The binder covered a largely hydrophobic surface of Selenoprotein F from Rhabditida, formed by aromatic side chains on a helix, the neighboring strands and a more polar loop. Every structure described here was computed, and every effect was judged from a modelled interface rather than measured.

The target sequence, possibly one domain of the protein, was: MDCRCSANKVEAEHKKYPLAHIEICECNLARFPQVQAFVKSDMVNQWGSHVKVRHVRGTLPTIKLKDVYGETQQTMNIEKWDTDTITEFLNAWIDY

The starting binder was: SNLSDAELPPELQREIRPEVIRFLRREGFDPKEQFNKANLYIISEFGPSARKLLRWTRRNWAELLEQARREAEEEEEG

In silico complex, binder last:
């Protein structure tokens, strides 16, 4: 792949977000063991202040992608996600 | 080049392609607006690696849009 640069020169076309909130409720978190493992371990700390855990009564596990003003731009249900999926998503969609 | 573990499995590619096309037909064909939305939709529905999905979608985006536009036009002509 000697001319790799032609395909790899394509800049990422997607908009990245400066902030994500992972919204959970301790009331149901045990039902989502992969999400629980992610938020309760150092895995969630990989993005510094760009990723924050928020406790929202009654919510199902959710990622909200936010702009520089803190306004929610995208909302993702993450109930069925494993830790690798969460990590890969934040690596791809957070601008840090 | 060698296929790596960083690529979406071929079976998953075949499954998500019609879903992206269906999404575009439903939501619209703006290339910039729909790129983020389509990727986030597929991640939500299928849970693939976000990085592998972005790579696949980026490489196929023009074709996916063209196919979705063509199919929408064919449906309306019926």
């Amino acid at each position: 792949m000697d001319c790799r640069c032609s395909a790899n020169k394509v800049e990422a076309e997607h908009k990245k977000y400066p902030l994500a909130h992972i919204e959970i409720c301790e009331c149901n978190l045990a039902r989502f063991p992969q999400v629980q493992a992610f938020v309760k371990s150092d895995m969630v700390n990989q993005w510094g202040s760009h990723v924050k855990v928020r406790h929202v009564r009654g919510t199902l596990p959710t990622i909200k992608l936010k702009d520089v003003y803190g306004e929610t731009q995208q909302t993702m249900n993450i109930e069925k996600w494993d830790t690798d999926t969460i990590t890969e998503f934040l690596n791809a969609w957070i601008d840090y | 080049s060698n296929l790596s573990d960083a690529e979406l499995p071929p079976e998953l590619q075949r499954e998500i392609r019609p879903e992206v096309i269906r999404f575009l037909r439903r939501e619209g064909f703006d290339p910039k607006e729909q790129f983020n939305k389509a990727n986030l939709y597929i991640i939500s529905e299928f849970g693939p690696s976000a990085r592998k999905l972005l790579r696949w979608t980026r490489r196929n985006w023009a074709e996916l849009l063209e196919q979705a536009r063509r199919e929408a036009e064919e449906e309306e002509e019926g």

The binder's second helix laid L40 and I43 against the target's M76, F89 and W93, while F35 and N36 met the loop around target H14. From the third helix, R51 formed a salt bridge with target E88. This design was the first baseline, and any design that improved on the baseline replaced it.

The first design, N36W/L40V/L54N, was predicted to bind far more weakly. Binder N36 had hydrogen-bonded to the backbone of target K15, L40 had rested against Q74, M76, F89 and W93, and L54 had touched H14 and W93. The variant could not be placed reliably on the target. Lost hydrogen bonding and reduced hydrophobic contact were both plausible causes, but no single substitution could be blamed.

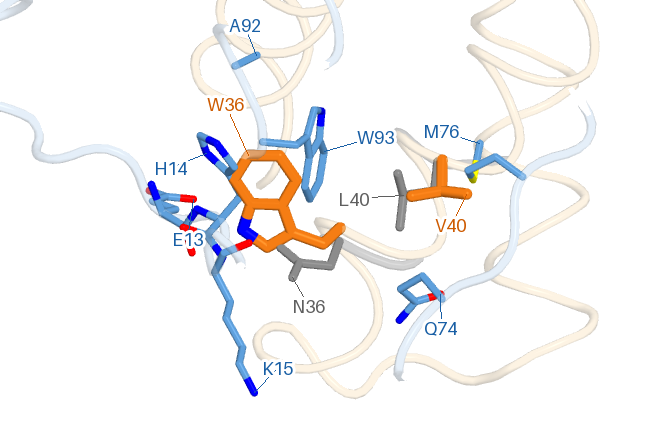
N36W and L40V overlaid on the earlier pose near target H14, K15, M76 and W93, with old side chains in gray, new ones in orange and target residues in blue. The close-ups each come from a single predicted structure, whose polar contacts are dashed; the text counts only contacts that most of the models share.

With N36Q alone, predicted binding got worse. Glutamine keeps the amide of asparagine but carries it one methylene further out, which may have disturbed the fit against target H14, K15 and W93. The modelled pose was too uncertain to confirm this.

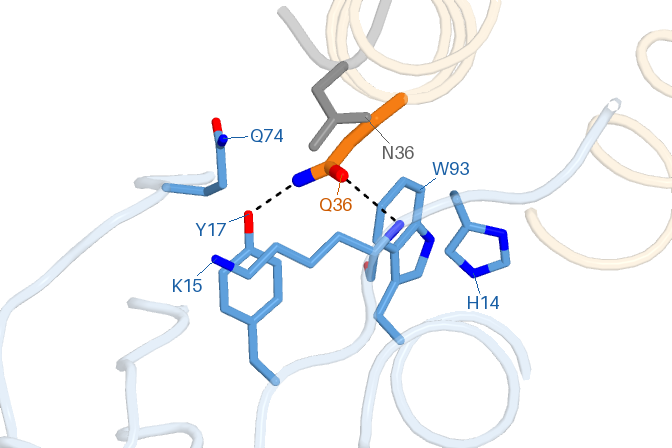
N36Q beside target H14, K15, Y17 and W93.

Where N36F was made, computed affinity fell steeply, and no dependable pose emerged. A phenyl ring is bulkier than asparagine and cannot hydrogen-bond to the backbone of target K15. Together with the earlier tryptophan variant, this suggested a site ill suited to large aromatic residues.

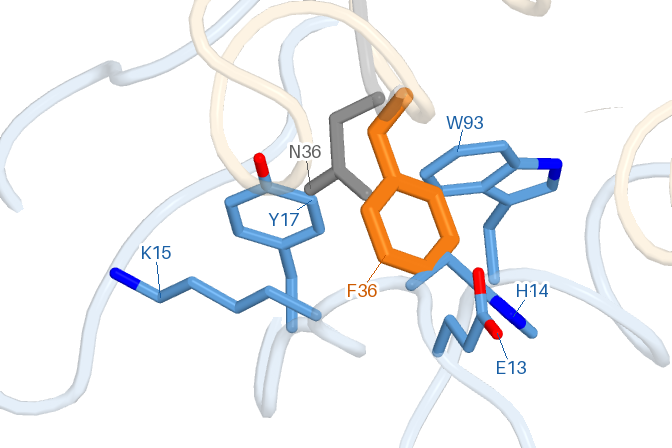
N36F overlaid on the earlier pose, near target H14, K15, Y17 and W93.

The A6E/N36Q/E76A variant was expected to bind more strongly than the baseline, and replaced it. Binder Q36 kept the hydrogen bond to the K15 backbone and the packing against K15 and W93, and it gained a hydrogen bond to target Y17 while leaving H14. Elsewhere, binder L54 lost contact with W93, and R58 with A12. Binder positions 6 and 76 had no consistent contact with the target before or after. Since N36Q alone had fared worse, the gain could not be assigned to the new hydrogen bond, and the contacts did not explain what the other substitutions contributed.

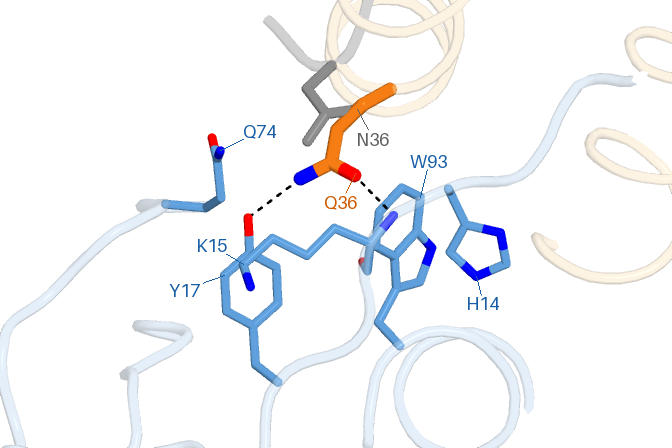
N36Q in the A6E/N36Q/E76A design, beside target H14, K15, Y17 and W93.

The next design, F35I/I43V/W61F, was predicted to weaken binding severely. In the baseline, binder F35 lay along target A12, E13 and H14, I43 sat against the aromatic W81, F89 and W93, and W61 touched A12. Each substitution made a contacting side chain smaller, so the lack of a reliable pose may have reflected lost packing, though their separate shares were unknown.

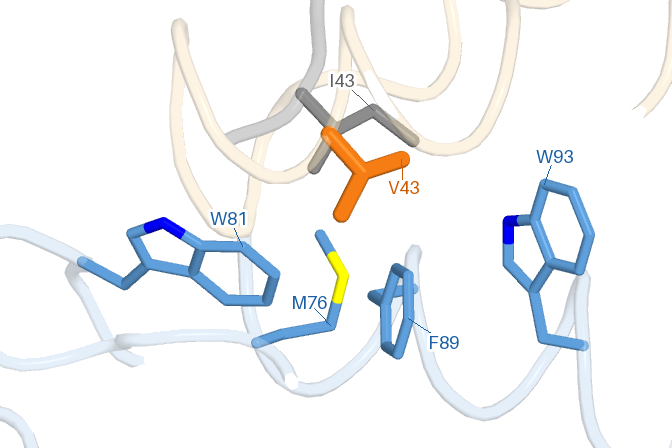
I43V overlaid on the earlier pose, among target M76, W81, F89 and W93.

As for A38V, modelled binding became much worse. Binder A38, in the second helix, had made no consistent contact with the target, and the variant's placement was uncertain, so the contacts offered no explanation. Valine is larger than alanine and less favorable in helices, and it may have disturbed the helix carrying much of the interface.

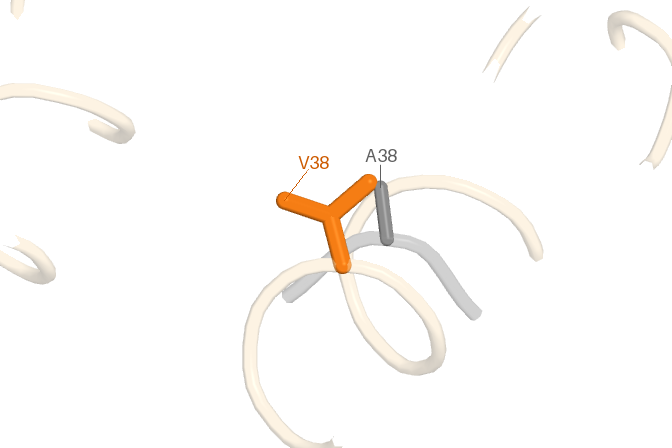
A38V, with no target residue close enough to be drawn.

Where S44G was introduced, predicted affinity climbed, and the substitution was carried forward. Binder S44 had only grazed target M76, whereas G44 grazed both M76 and W81. Removing a small polar side chain may have let the second helix settle more comfortably against this hydrophobic patch, although such faint contacts were thin evidence.

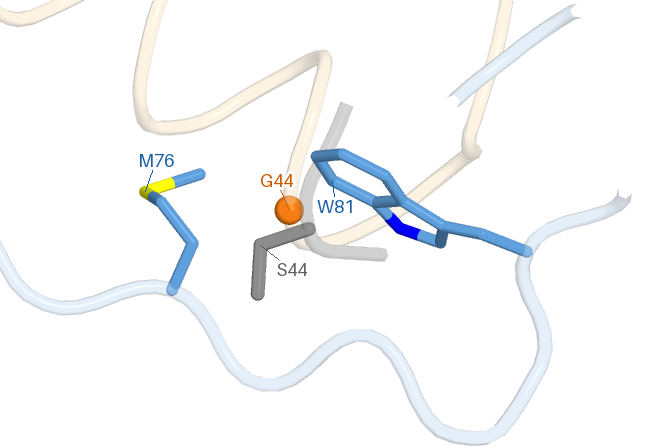
S44G beside target M76 and W81.

The L40I variant was expected to bind far more weakly than the baseline. Leucine had fitted against target Q74, M76, F89 and W93, whereas the isoleucine variant had no trustworthy pose. The two residues match in size and are similarly hydrophobic, but isoleucine branches nearer the backbone, as does the valine tried earlier. Side-chain shape therefore appeared to matter here.

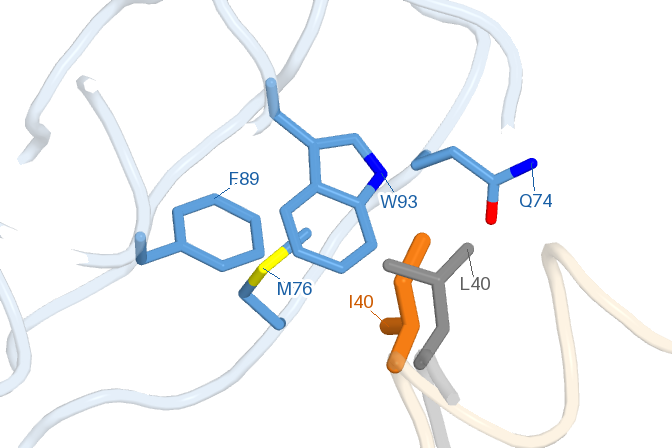
L40I among target Q74, M76, F89 and W93.

Another design, A62L, was predicted to impair binding greatly. Binder A62, in the third helix, had rested against target V10, and the variant could not be positioned with confidence. Leucine might have extended that hydrophobic contact, but the result suggested there was room for little more than a methyl group.

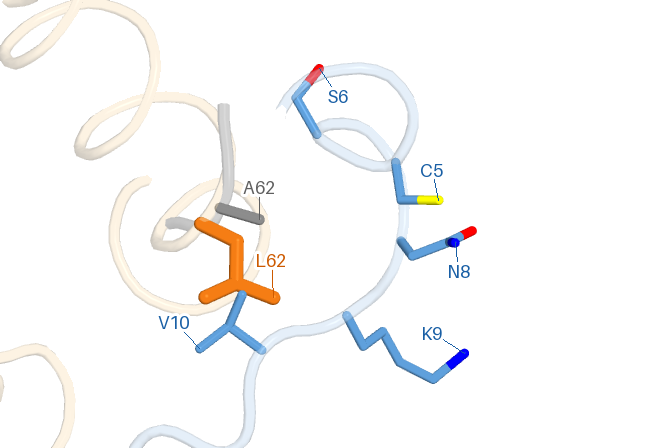
A62L overlaid on the earlier pose, near target N8, K9 and V10.

With F35N, computed binding deteriorated sharply. The binder's phenyl ring had covered target A12, E13 and H14, and without it no convincing pose was found. Although this loop is largely polar, a small amide apparently could not replace a broad, flat surface lying against it.

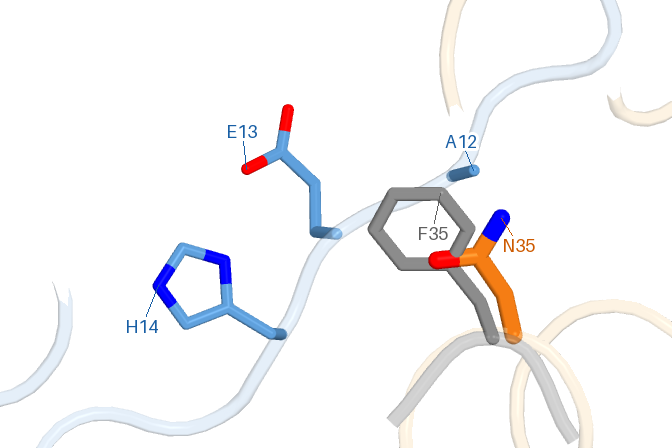
F35N overlaid on the earlier pose, beside target A12, E13 and H14.

Where F35I was made on its own, predicted affinity also dropped a long way. Isoleucine restored hydrophobic character beside target A12, E13 and H14, yet the pose remained unresolved, implying that hydrophobicity was not enough. This substitution might thus have sufficed to cause the earlier loss with F35I/I43V/W61F, leaving the effects of the other two unknown.

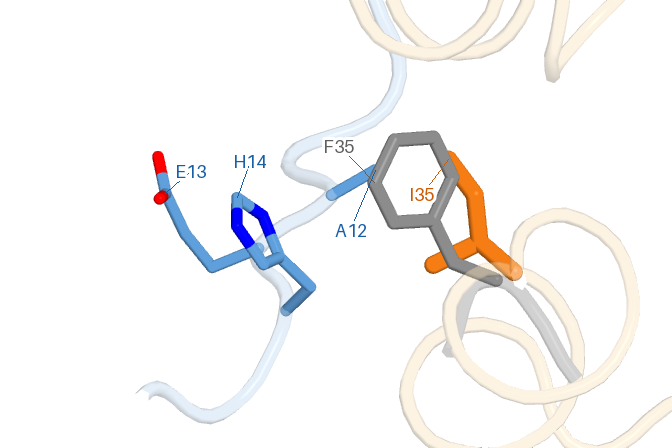
F35I overlaid on the earlier pose, beside target A12, E13 and H14.

The F35M variant was likewise expected to bind much more weakly than the baseline, and its placement was unreliable. Methionine is long, flexible and unbranched, but it evidently did not reproduce the ring's contact with target A12, E13 and H14. The replacements at this position together pointed to a need for the size and flatness of an aromatic side chain.

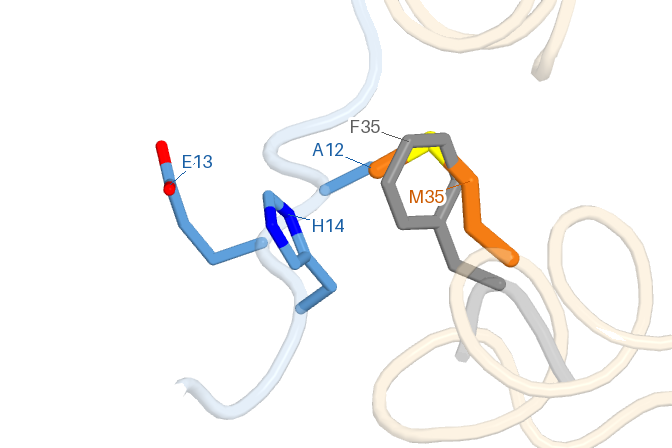
F35M overlaid on the earlier pose, beside target A12, E13 and H14.

The substitution L40N was predicted to weaken binding drastically, and it left the pose in doubt. Asparagine branches at the same point as leucine, but would bring a polar amide against the nonpolar faces of target M76, F89 and W93. Read alongside L40I, this suggested that the site required both the shape and the hydrophobicity of leucine.

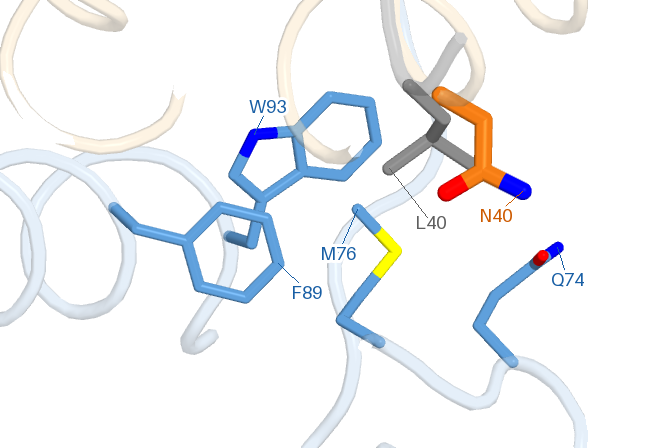
L40N overlaid on the earlier pose, among target Q74, M76, F89 and W93.

In the case of R51H, modelled binding was far poorer. Binder R51 had formed the salt bridge with target E88, and the variant yielded no reliable arrangement. Histidine is shorter and mostly uncharged at neutral pH, so it probably lacked both the reach and the charge to maintain that pairing.

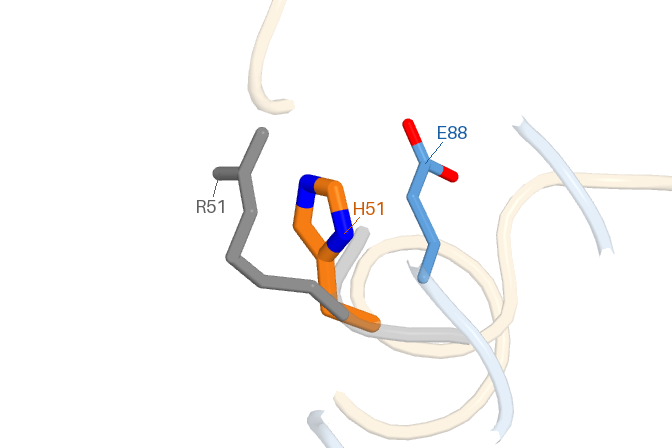
R51H near target E88.

Where P48V was made, predicted affinity rose substantially, and this design became the baseline. Position 48, in the binder loop before the third helix, only brushed target T85 as either proline or valine. Nearby, however, binder A50 regained a contact with target F89 that the starting design had made. Releasing proline's constraint on the backbone may have let the third helix seat better, which would make the benefit an indirect one.

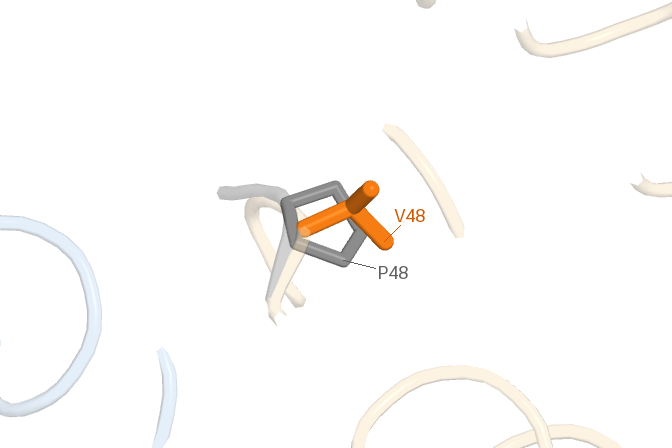
P48V, with no target residue close enough to be drawn.

The R59E variant was expected to bind about as well as the baseline and was not retained. Binder R59 had made only glancing contact with target N8, and E59 made no lasting contact. Tolerance of a charge reversal suggested that this position lay outside the working interface.

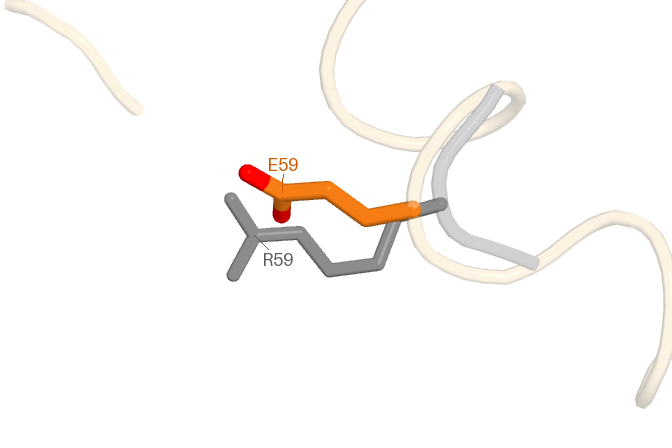
R59E, with no target residue close enough to be drawn.

The best design overall was therefore A6E/N36Q/S44G/P48V/E76A, which had a confidently modelled interface and was predicted to bind far better than the starting binder.

Its sequence was: SNLSDEELPPELQREIRPEVIRFLRREGFDPKEQFQKANLYIIGEFGVSARKLLRWTRRNWAELLEQARREAEEEAEG

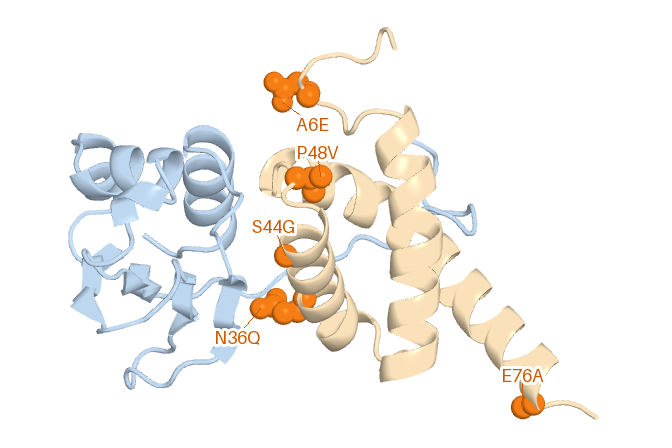
The whole final complex, with the target in pale blue, the binder in pale orange and side chains that differ from the start as orange spheres.

The predictions favored a binder that covered target M76, W81, F89 and W93 with nonpolar side chains: leucine specifically at position 40, supported by I43 and A50. Along the target loop, they favored phenylalanine at 35 and an amide at 36 able to hydrogen-bond to the K15 backbone, with glutamine, which also reached Y17, preferred only in the company of A6E/E76A. Target E88 called for a long, positively charged partner at 51, alongside a hydrogen bond from S49. Binder N39 against W93, L54 against H14, and R58 hydrogen-bonding to H14 and the A12 backbone completed the final interface, though none was tested alone.

At the margins, the predictions preferred glycine at 44 and valine at 48, and were indifferent between arginine and glutamate at 59. They argued against nonaromatic residues at 35, aromatic bulk at 36, β-branched or polar residues at 40, histidine at 51, and enlarging the alanines at 38 and 62.